# Changing a nanobody against a DUF2171 domain-containing protein

The target is a DUF2171 domain-containing protein from a Chloroflexota bacterium: MTDAPNEHAPEARADGSPRVGATLAGAGGRRIGRVDAVFADYLLVRTAGLLPVDLYVPRVEVAGEGDRLAVEIGPDEAYARWHRPLKRAPHD

The starting nanobody, numbered sequentially rather than by an antibody scheme: EVKLVESGGGLVQPGGSLRLSCAASGSSVSFVLMGWYRQTPGKQRDLVADIMSDGATIYGDSVKGRFTISRDNTKNTVYLQMNSLKPEDTAVYYCYGLIRGRPAYWGQGTQVTVSS

Predicted complex (target, then binder):
Amino acid sequence: MTDAPNEHAPEARADGSPRVGATLAGAGGRRIGRVDAVFADYLLVRTAGLLPVDLYVPRVEVAGEGDRLAVEIGPDEAYARWHRPLKRAPHD
Amino acid sequence: EVKLVESGGGLVQPGGSLRLSCAASGSSVSFVLMGWYRQTPGKQRDLVADIMSDGATIYGDSVKGRFTISRDNTKNTVYLQMNSLKPEDTAVYYCYGLIRGRPAYWGQGTQVTVSS
């Protein structure tokens, strides 16, 4: 049963999905935002600040799991790429 | 296939220093972020330090000014220089790494004990 020496991090026994509420880090260690929802192909990430916006972050760009998530671009580039001011879902 | 192997743990006096290393095996693997967590028995793990591929670092509050994280991208290796060690730093230190589009990878841990 328990032959694995990977009992060092018990919280990591979940399915490894990104966690709602997790912080998404970006380039320079700068915070992109917080995960509000997890979809099959995207995370919905809400930015911080006085005027928060929603970003649709492709899951293929996200490194990590649970509450440790990162992308390789910074907040300004993330906004430019992943801000979608209209409808709830992509074209599918 | 990707494995992380920690080394450098051990017993050290208060005020002493240790240097932890964590090497990744696996061809052509590029880590977005590598770092260290620590855990004492019965407690939640604490972030010690992260370093991104661009060199940006984040430190846990309790180690700022005493610990320095660095990485060698050519060797997929991350280092933790721990200075001015205190008994409160006693823990198992886990290396971890994040790869784009994948869940986190964790090492098996190395024990650091700070005791007179």

Every structure here, and every gain, loss or lack of effect, is a computational estimate rather than a measurement.

Step 1. L98->M changes a CDR3 residue that rests against the target's loop residues A63 and G64. The variant shows a predicted gain in affinity and becomes the best design so far. M98 lies along the target's G64 and E65, and the binder's L33 and I58 settle against the target's R68, although two hydrogen bonds are lost elsewhere. A flexible, unbranched side chain may follow this loop more easily than leucine does.

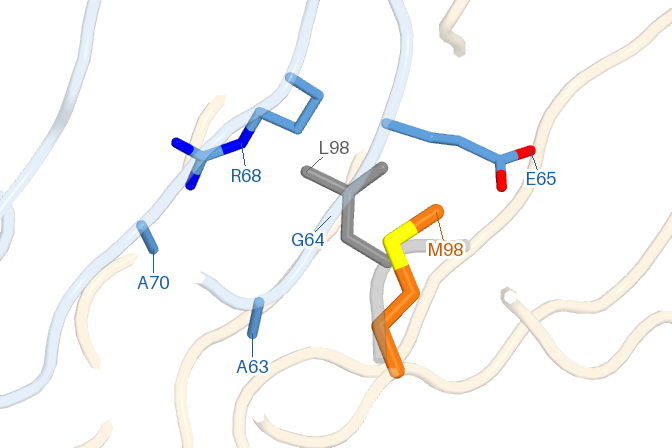
L98->M beside the target's A63, G64, E65, R68 and A70, with the old side chain gray, the new one orange and target residues blue. These views use one predicted model apiece and draw its polar contacts as dashes; the discussion ignores those that don't recur across predictions.

Step 2. I99->Y changes the next CDR3 residue, which only grazes the target's V62 and A63. Predicted affinity worsens sharply, and I99 stays. The variant cannot be placed reliably on the target. With so little direct contact to lose, I suspect the ring disturbs the shape of CDR3.

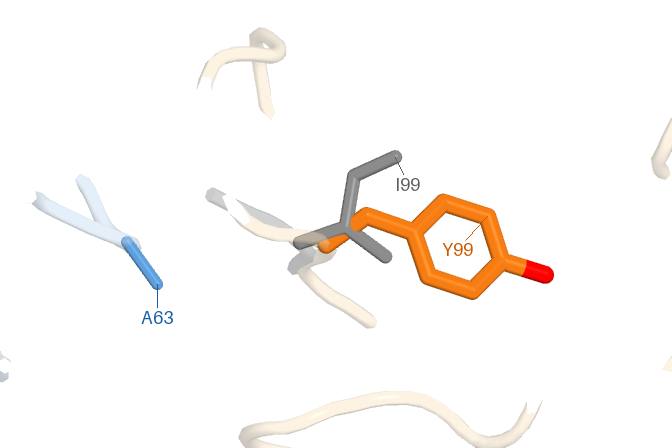
I99->Y near the target's A63, with the variant laid onto the earlier design's pose.

Step 3. D54->S, in CDR2, replaces an aspartate that hydrogen-bonds to the backbone of the target's G28. This seems to hurt predicted binding badly, so D54 is kept. No dependable binding mode emerges. Serine can also form hydrogen bonds, but it is shorter and uncharged, and probably a poor stand-in for the carboxylate.

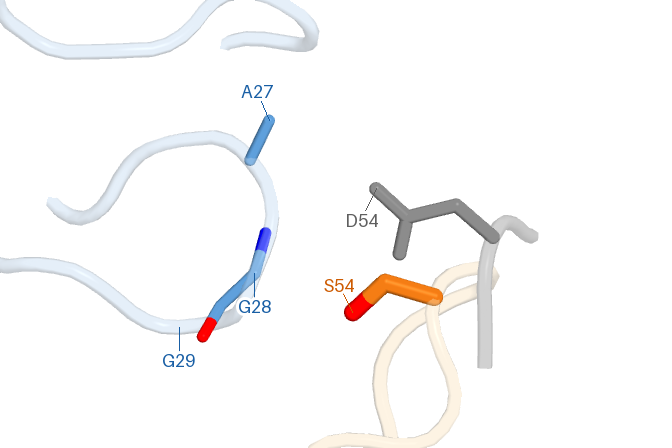
D54->S beside the target's A27, G28 and G29.

Step 4. D50->L changes a CDR2 aspartate that lies against the target's R68 and forms a salt bridge with it. The variant is expected to bind less tightly than the best design so far and is set aside. L50 only brushes that arginine, and the nanobody shifts, bringing its Y37 and R45 to the target's E65. Those new polar contacts apparently do not repay the lost bridge and packing.

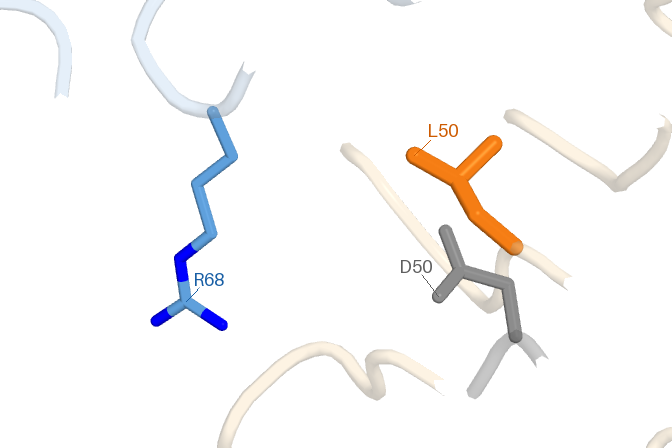
D50->L beside the target's R68.

Step 5. M52->N, also in CDR2, replaces a methionine in light contact with the target's G26, G29, R68, A70 and V71. The prediction is a large setback, and M52 remains. The model finds no convincing placement for the variant. Faint as methionine's contacts are, its length may fill a space that asparagine leaves open.

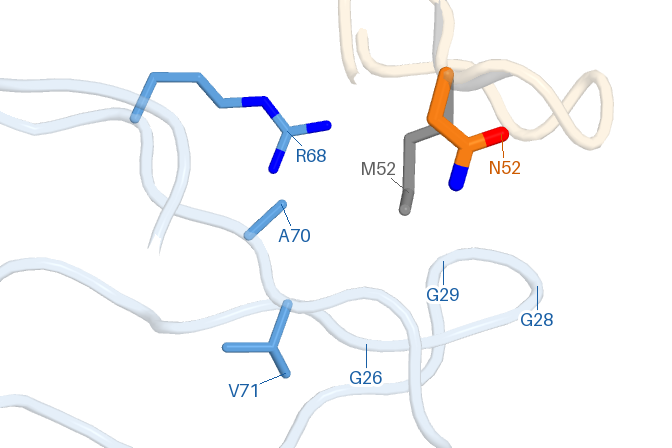
M52->N near the target's G26, G28, G29, R68, A70 and V71, with the variant laid onto the earlier design's pose.

Step 6. D50->E lengthens the acid that pairs with the target's R68 by one carbon. Against the best design so far, this gives a predicted loss in affinity and is not kept. E50 still makes the salt bridge, but it no longer lies snugly against the arginine, and neither do the binder's L33 and I58. Charge alone seems insufficient, and the distance at which it is held probably matters too.

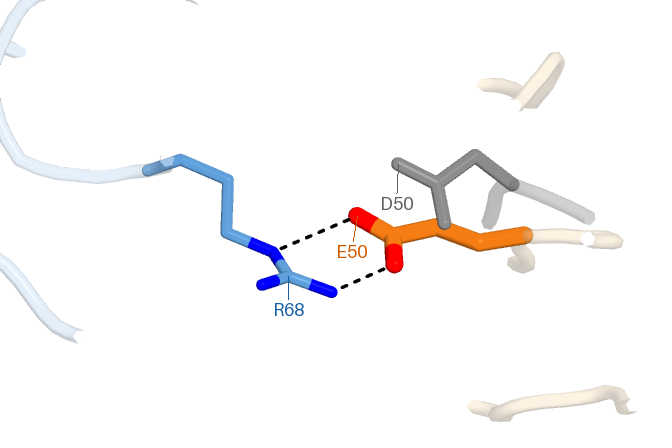
D50->E beside the target's R68.

Step 7. D50->G removes the side chain from that same partner of the target's R68. Computed affinity falls steeply, and the aspartate stays. G50 makes no consistent contact, and the binder's L33 and I58 again leave the arginine. CDR3 picks up some contacts, but they apparently cannot make up for losing both the charge and the bulk at position 50.

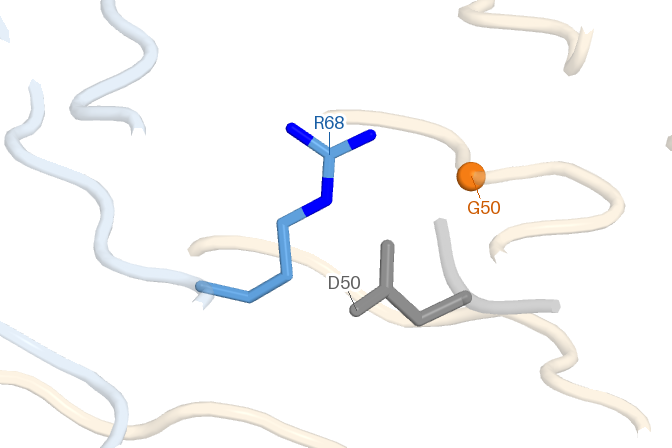
D50->G beside the target's R68.

Step 8. A104->R changes a CDR3 alanine that sits against the target's E65 and hydrogen-bonds to it through its own backbone. In the model this seems to hurt binding severely, so the change is dropped. An arginine beside a glutamate looks attractive on paper, yet the variant has no trustworthy pose. The long side chain may not fit where the backbone approaches so closely.

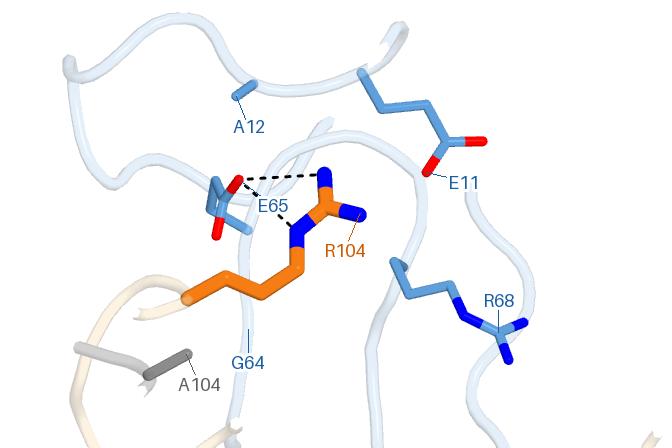
A104->R near the target's E11, A12, G64, E65 and R68.

Step 9. D50->Y puts an aromatic ring in place of the aspartate bridging to the target's R68. The variant is predicted to bind far less tightly than the best design so far, which stands. Y50 meets the target's A70 instead, the nanobody shifts, and its L33 and I58 lose their packing. The ring probably forces a rearrangement on top of removing the charge pair.

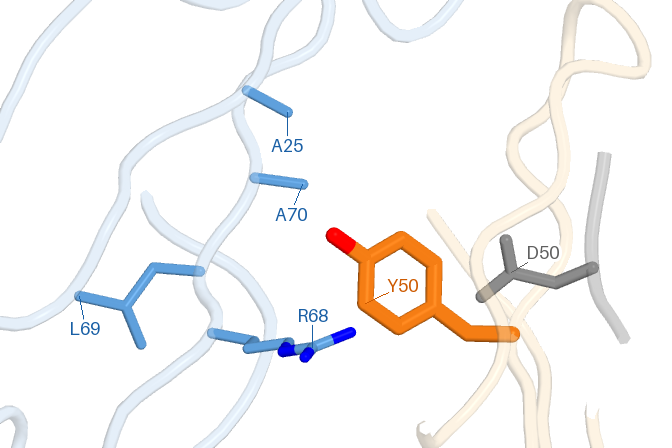
D50->Y beside the target's A25, R68, L69 and A70.

Step 10. M52->R replaces the methionine that skims the target around G26 and V71. The computed result is an improvement, and this design, carrying M98 and R52, is now the best so far. R52 lies against the target's G26 and hydrogen-bonds to the backbones of both G26 and V71. The binder's Y37 and Y96 gain hydrogen bonds to the target's R68, while its L33 and I58 give up packing. Arginine likely succeeds by keeping methionine's reach and adding donors for backbone carbonyls.

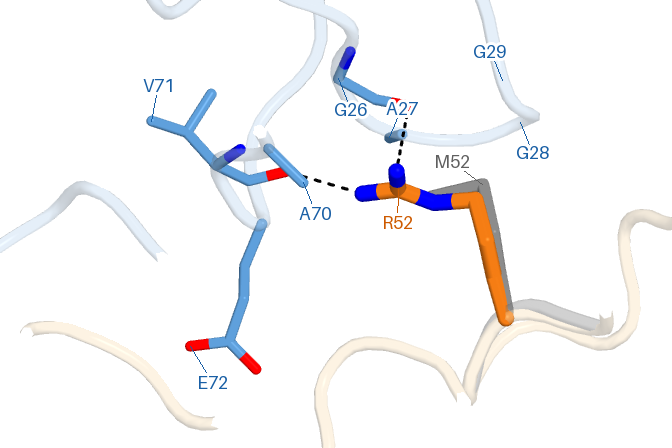
M52->R beside the target's G26 to G29 and A70 to E72, with the old binder laid onto the new pose.

Step 11. L33->N changes a CDR1 leucine that now only brushes the target's R68 and A70. The variant shows a large predicted loss in affinity, and L33 is retained. N33 still grazes the target's A70, and the binder's R52 even gains contacts, so the contacts do not explain the size of the drop. Leucine may be supporting neighboring binder side chains.

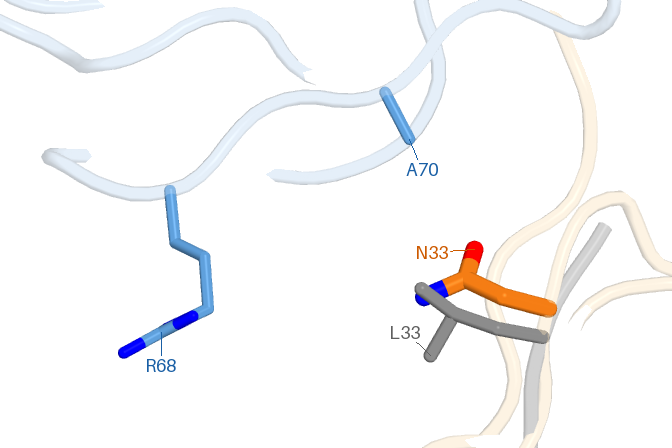
L33->N beside the target's R68 and A70.

Step 12. P103->F replaces a CDR3 proline resting against the target's E65. Modelled affinity worsens, so the proline stays. F103 keeps that contact and also reaches the target's G16, while the binder's R100 gains a salt bridge to the target's E72. The added contacts do not account for a loss, but proline's restraint on the loop backbone may be worth more than they are.

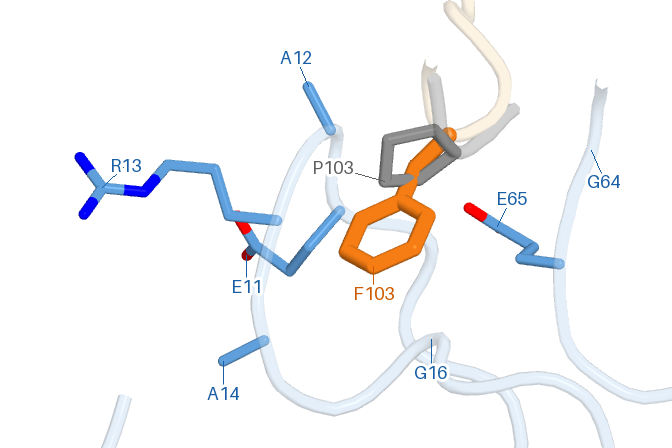
P103->F near the target's E11 to A14, G16, G64 and E65.

Step 13. G101->Q adds a side chain to a CDR3 glycine whose backbone hydrogen-bonds to the backbone of the target's V62. This seems to hurt predicted binding a great deal and is not carried forward. Q101 keeps the bond and adds contact with the target's V60, and the binder's R100 again bridges to the target's E72. The contacts offer no explanation; perhaps the loop needs backbone angles that only glycine adopts comfortably.

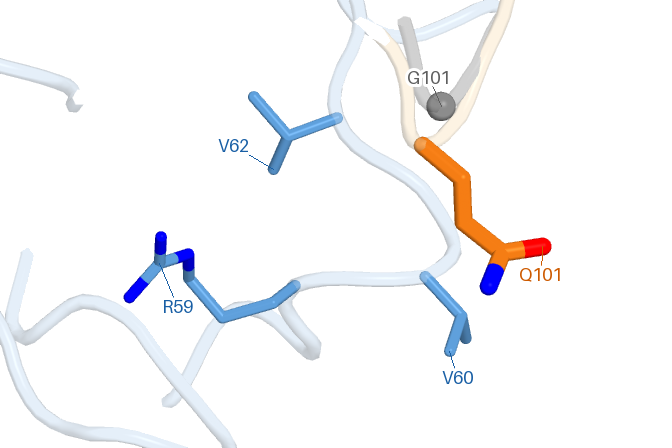
G101->Q beside the target's R59, V60 and V62.

Step 14. R52->P replaces the CDR2 arginine bonded to the backbones of the target's G26 and V71. The variant is expected to bind much more weakly than the best design so far, and R52 is kept. Its position on the target is uncertain. Proline has neither the reach nor the donors for those bonds, and it may also distort CDR2.

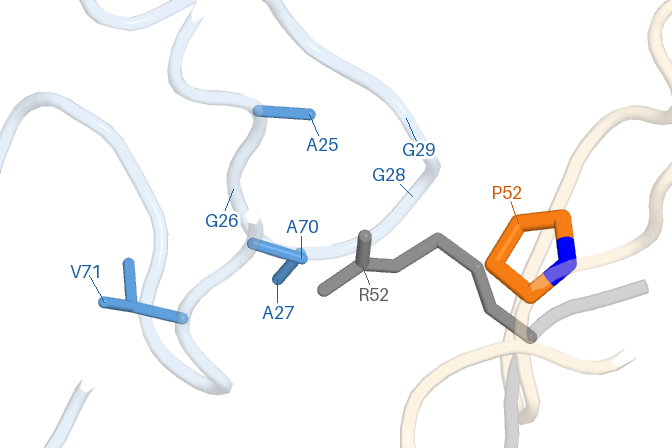
R52->P near the target's A25 to G29, A70 and V71.

Step 15. D50->Y comes up again, now with R52 in the binder and the aspartate still bridging to the target's R68. It is a major predicted setback, and D50 stays. This time the model cannot settle on a pose. Tyrosine fares badly with either residue at position 52, which suggests that the trouble belongs to position 50 itself.

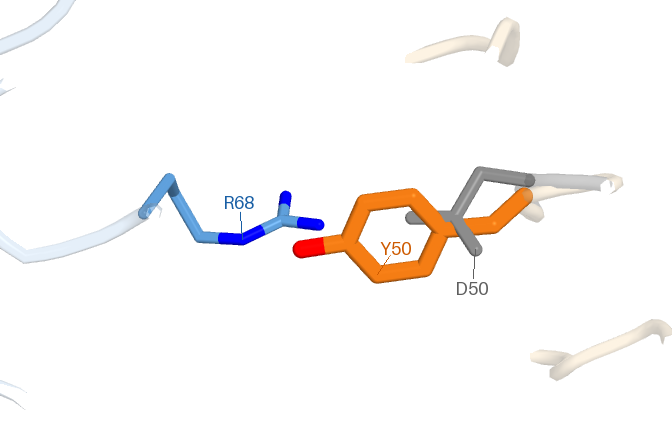
D50->Y near the target's R68, with the variant laid onto the earlier design's pose.

Step 16. R100->W changes a CDR3 arginine that lies against the target's E61, on a short helix, and forms a salt bridge with it. The variant gives a large computed loss in affinity and is discarded. No reliable complex is found. Tryptophan offers plenty of surface but no positive charge, probably a poor trade on this acidic part of the target.

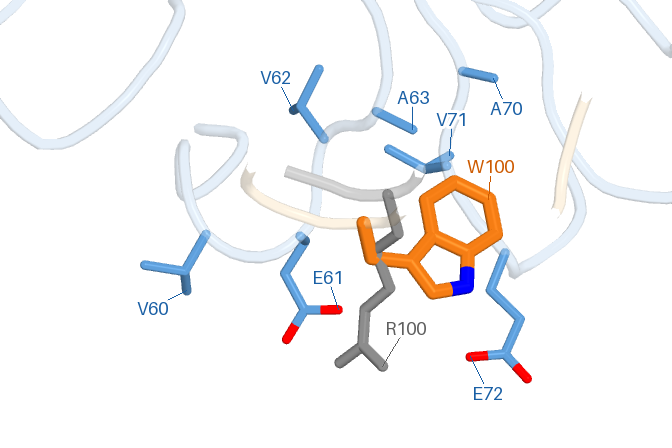
R100->W near the target's V60 to A63 and A70 to E72.

Step 17. R52->S puts a small polar residue in place of the arginine spanning the target's G26 and V71. Predicted affinity drops heavily, so the arginine remains. Again the nanobody has no well-defined placement. Together with asparagine and proline, this suggests that position 52 needs length, and that hydrogen-bonding groups help only if they can reach the target.

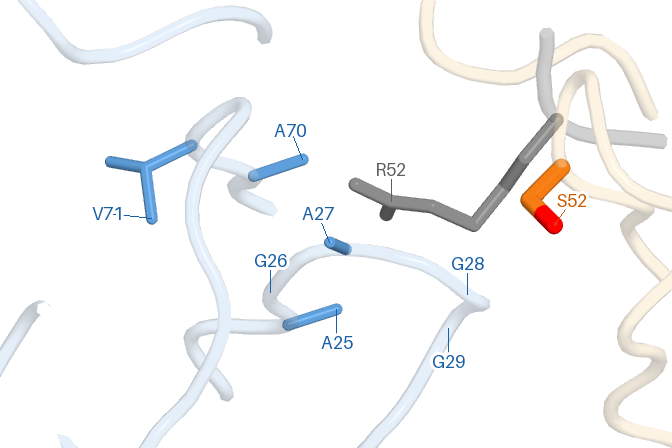
R52->S near the target's A25 to G29, A70 and V71.

Step 18. I99->N changes the CDR3 isoleucine that lightly touches the target's V62, A63 and G64. This seems to hurt modelled binding, and I99 is kept. N99 makes the same faint contacts, but the binder's Y37 and Y96 lose their hydrogen bonds to the target's R68, and its M98 leaves the target's A63, despite some new packing elsewhere. As with tyrosine, the effect looks indirect, as though isoleucine helps hold CDR3 in shape.

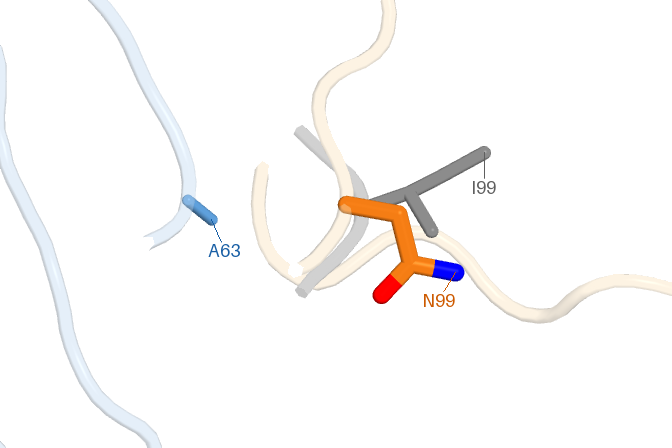
I99->N beside the target's A63.

Step 19. A104->N changes the CDR3 alanine that rests against the target's E65 and bonds to it through the backbone. The variant is predicted to bind more tightly than the best design so far and takes its place. N104 keeps both interactions, while the binder's M98 loses a contact with the target's R68, so the contacts do not explain the gain. A compact polar side chain may suit the glutamate's surroundings without the crowding suspected for arginine.

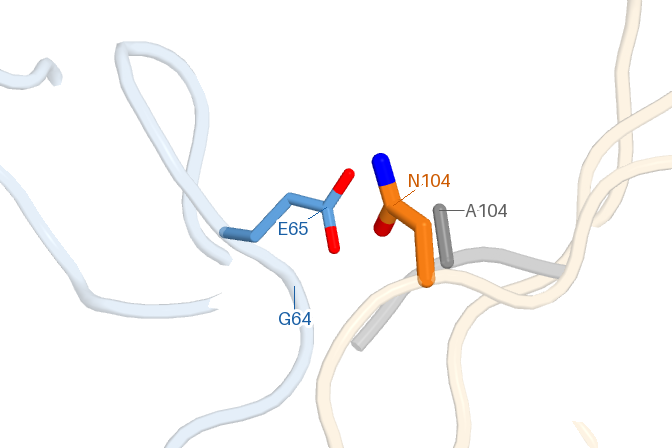
A104->N beside the target's G64 and E65.

The best design overall carries L98->M, M52->R and A104->N. Its interface is modelled with confidence, and it is predicted to bind far better than the starting nanobody.

Its sequence is: EVKLVESGGGLVQPGGSLRLSCAASGSSVSFVLMGWYRQTPGKQRDLVADIRSDGATIYGDSVKGRFTISRDNTKNTVYLQMNSLKPEDTAVYYCYGMIRGRPNYWGQGTQVTVSS

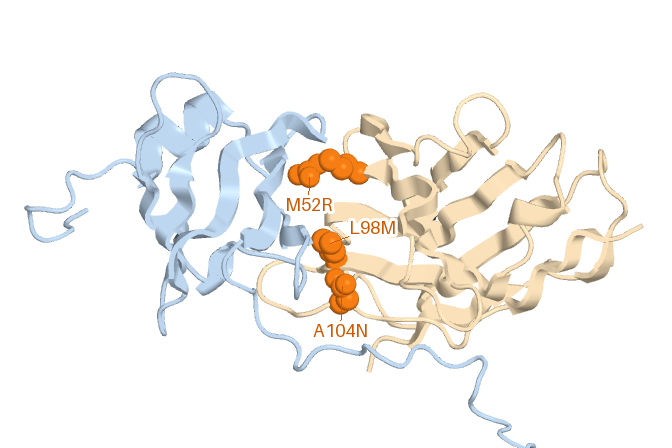
The whole final complex, with the target pale blue, the binder pale orange and the side chains that differ from the start as orange spheres.

The predictions favor a binder that engages three parts of this target. The first is the target's R68, which is best met by aspartate at binder position 50, with hydrogen bonds from the binder's Y37 and Y96 and packing from its L47. Both charge and fit seem to count, since a longer acid, leucine, glycine and tyrosine all fare worse at 50.

The second is the exposed backbone of the target's G26, G28 and V71. It favors a long hydrogen-bond donor at binder position 52, with arginine the best of those tried, and aspartate over serine at 54. Short side chains and proline are to be avoided at 52.

The third is the target's stretch from E61 to E65, which CDR3 follows largely through backbone hydrogen bonds. Here the predictions favor flexible methionine at binder position 98, positively charged arginine at 100 opposite the target's E61, and a compact residue at 104, preferably asparagine and not arginine. They also favor keeping the binder's G101 and P103, along with the hydrophobic L33 and I99, all of which may matter for the binder's own shape. Adding bulk at 99, 101 or 103 lowers predicted affinity, even where it brings new contacts.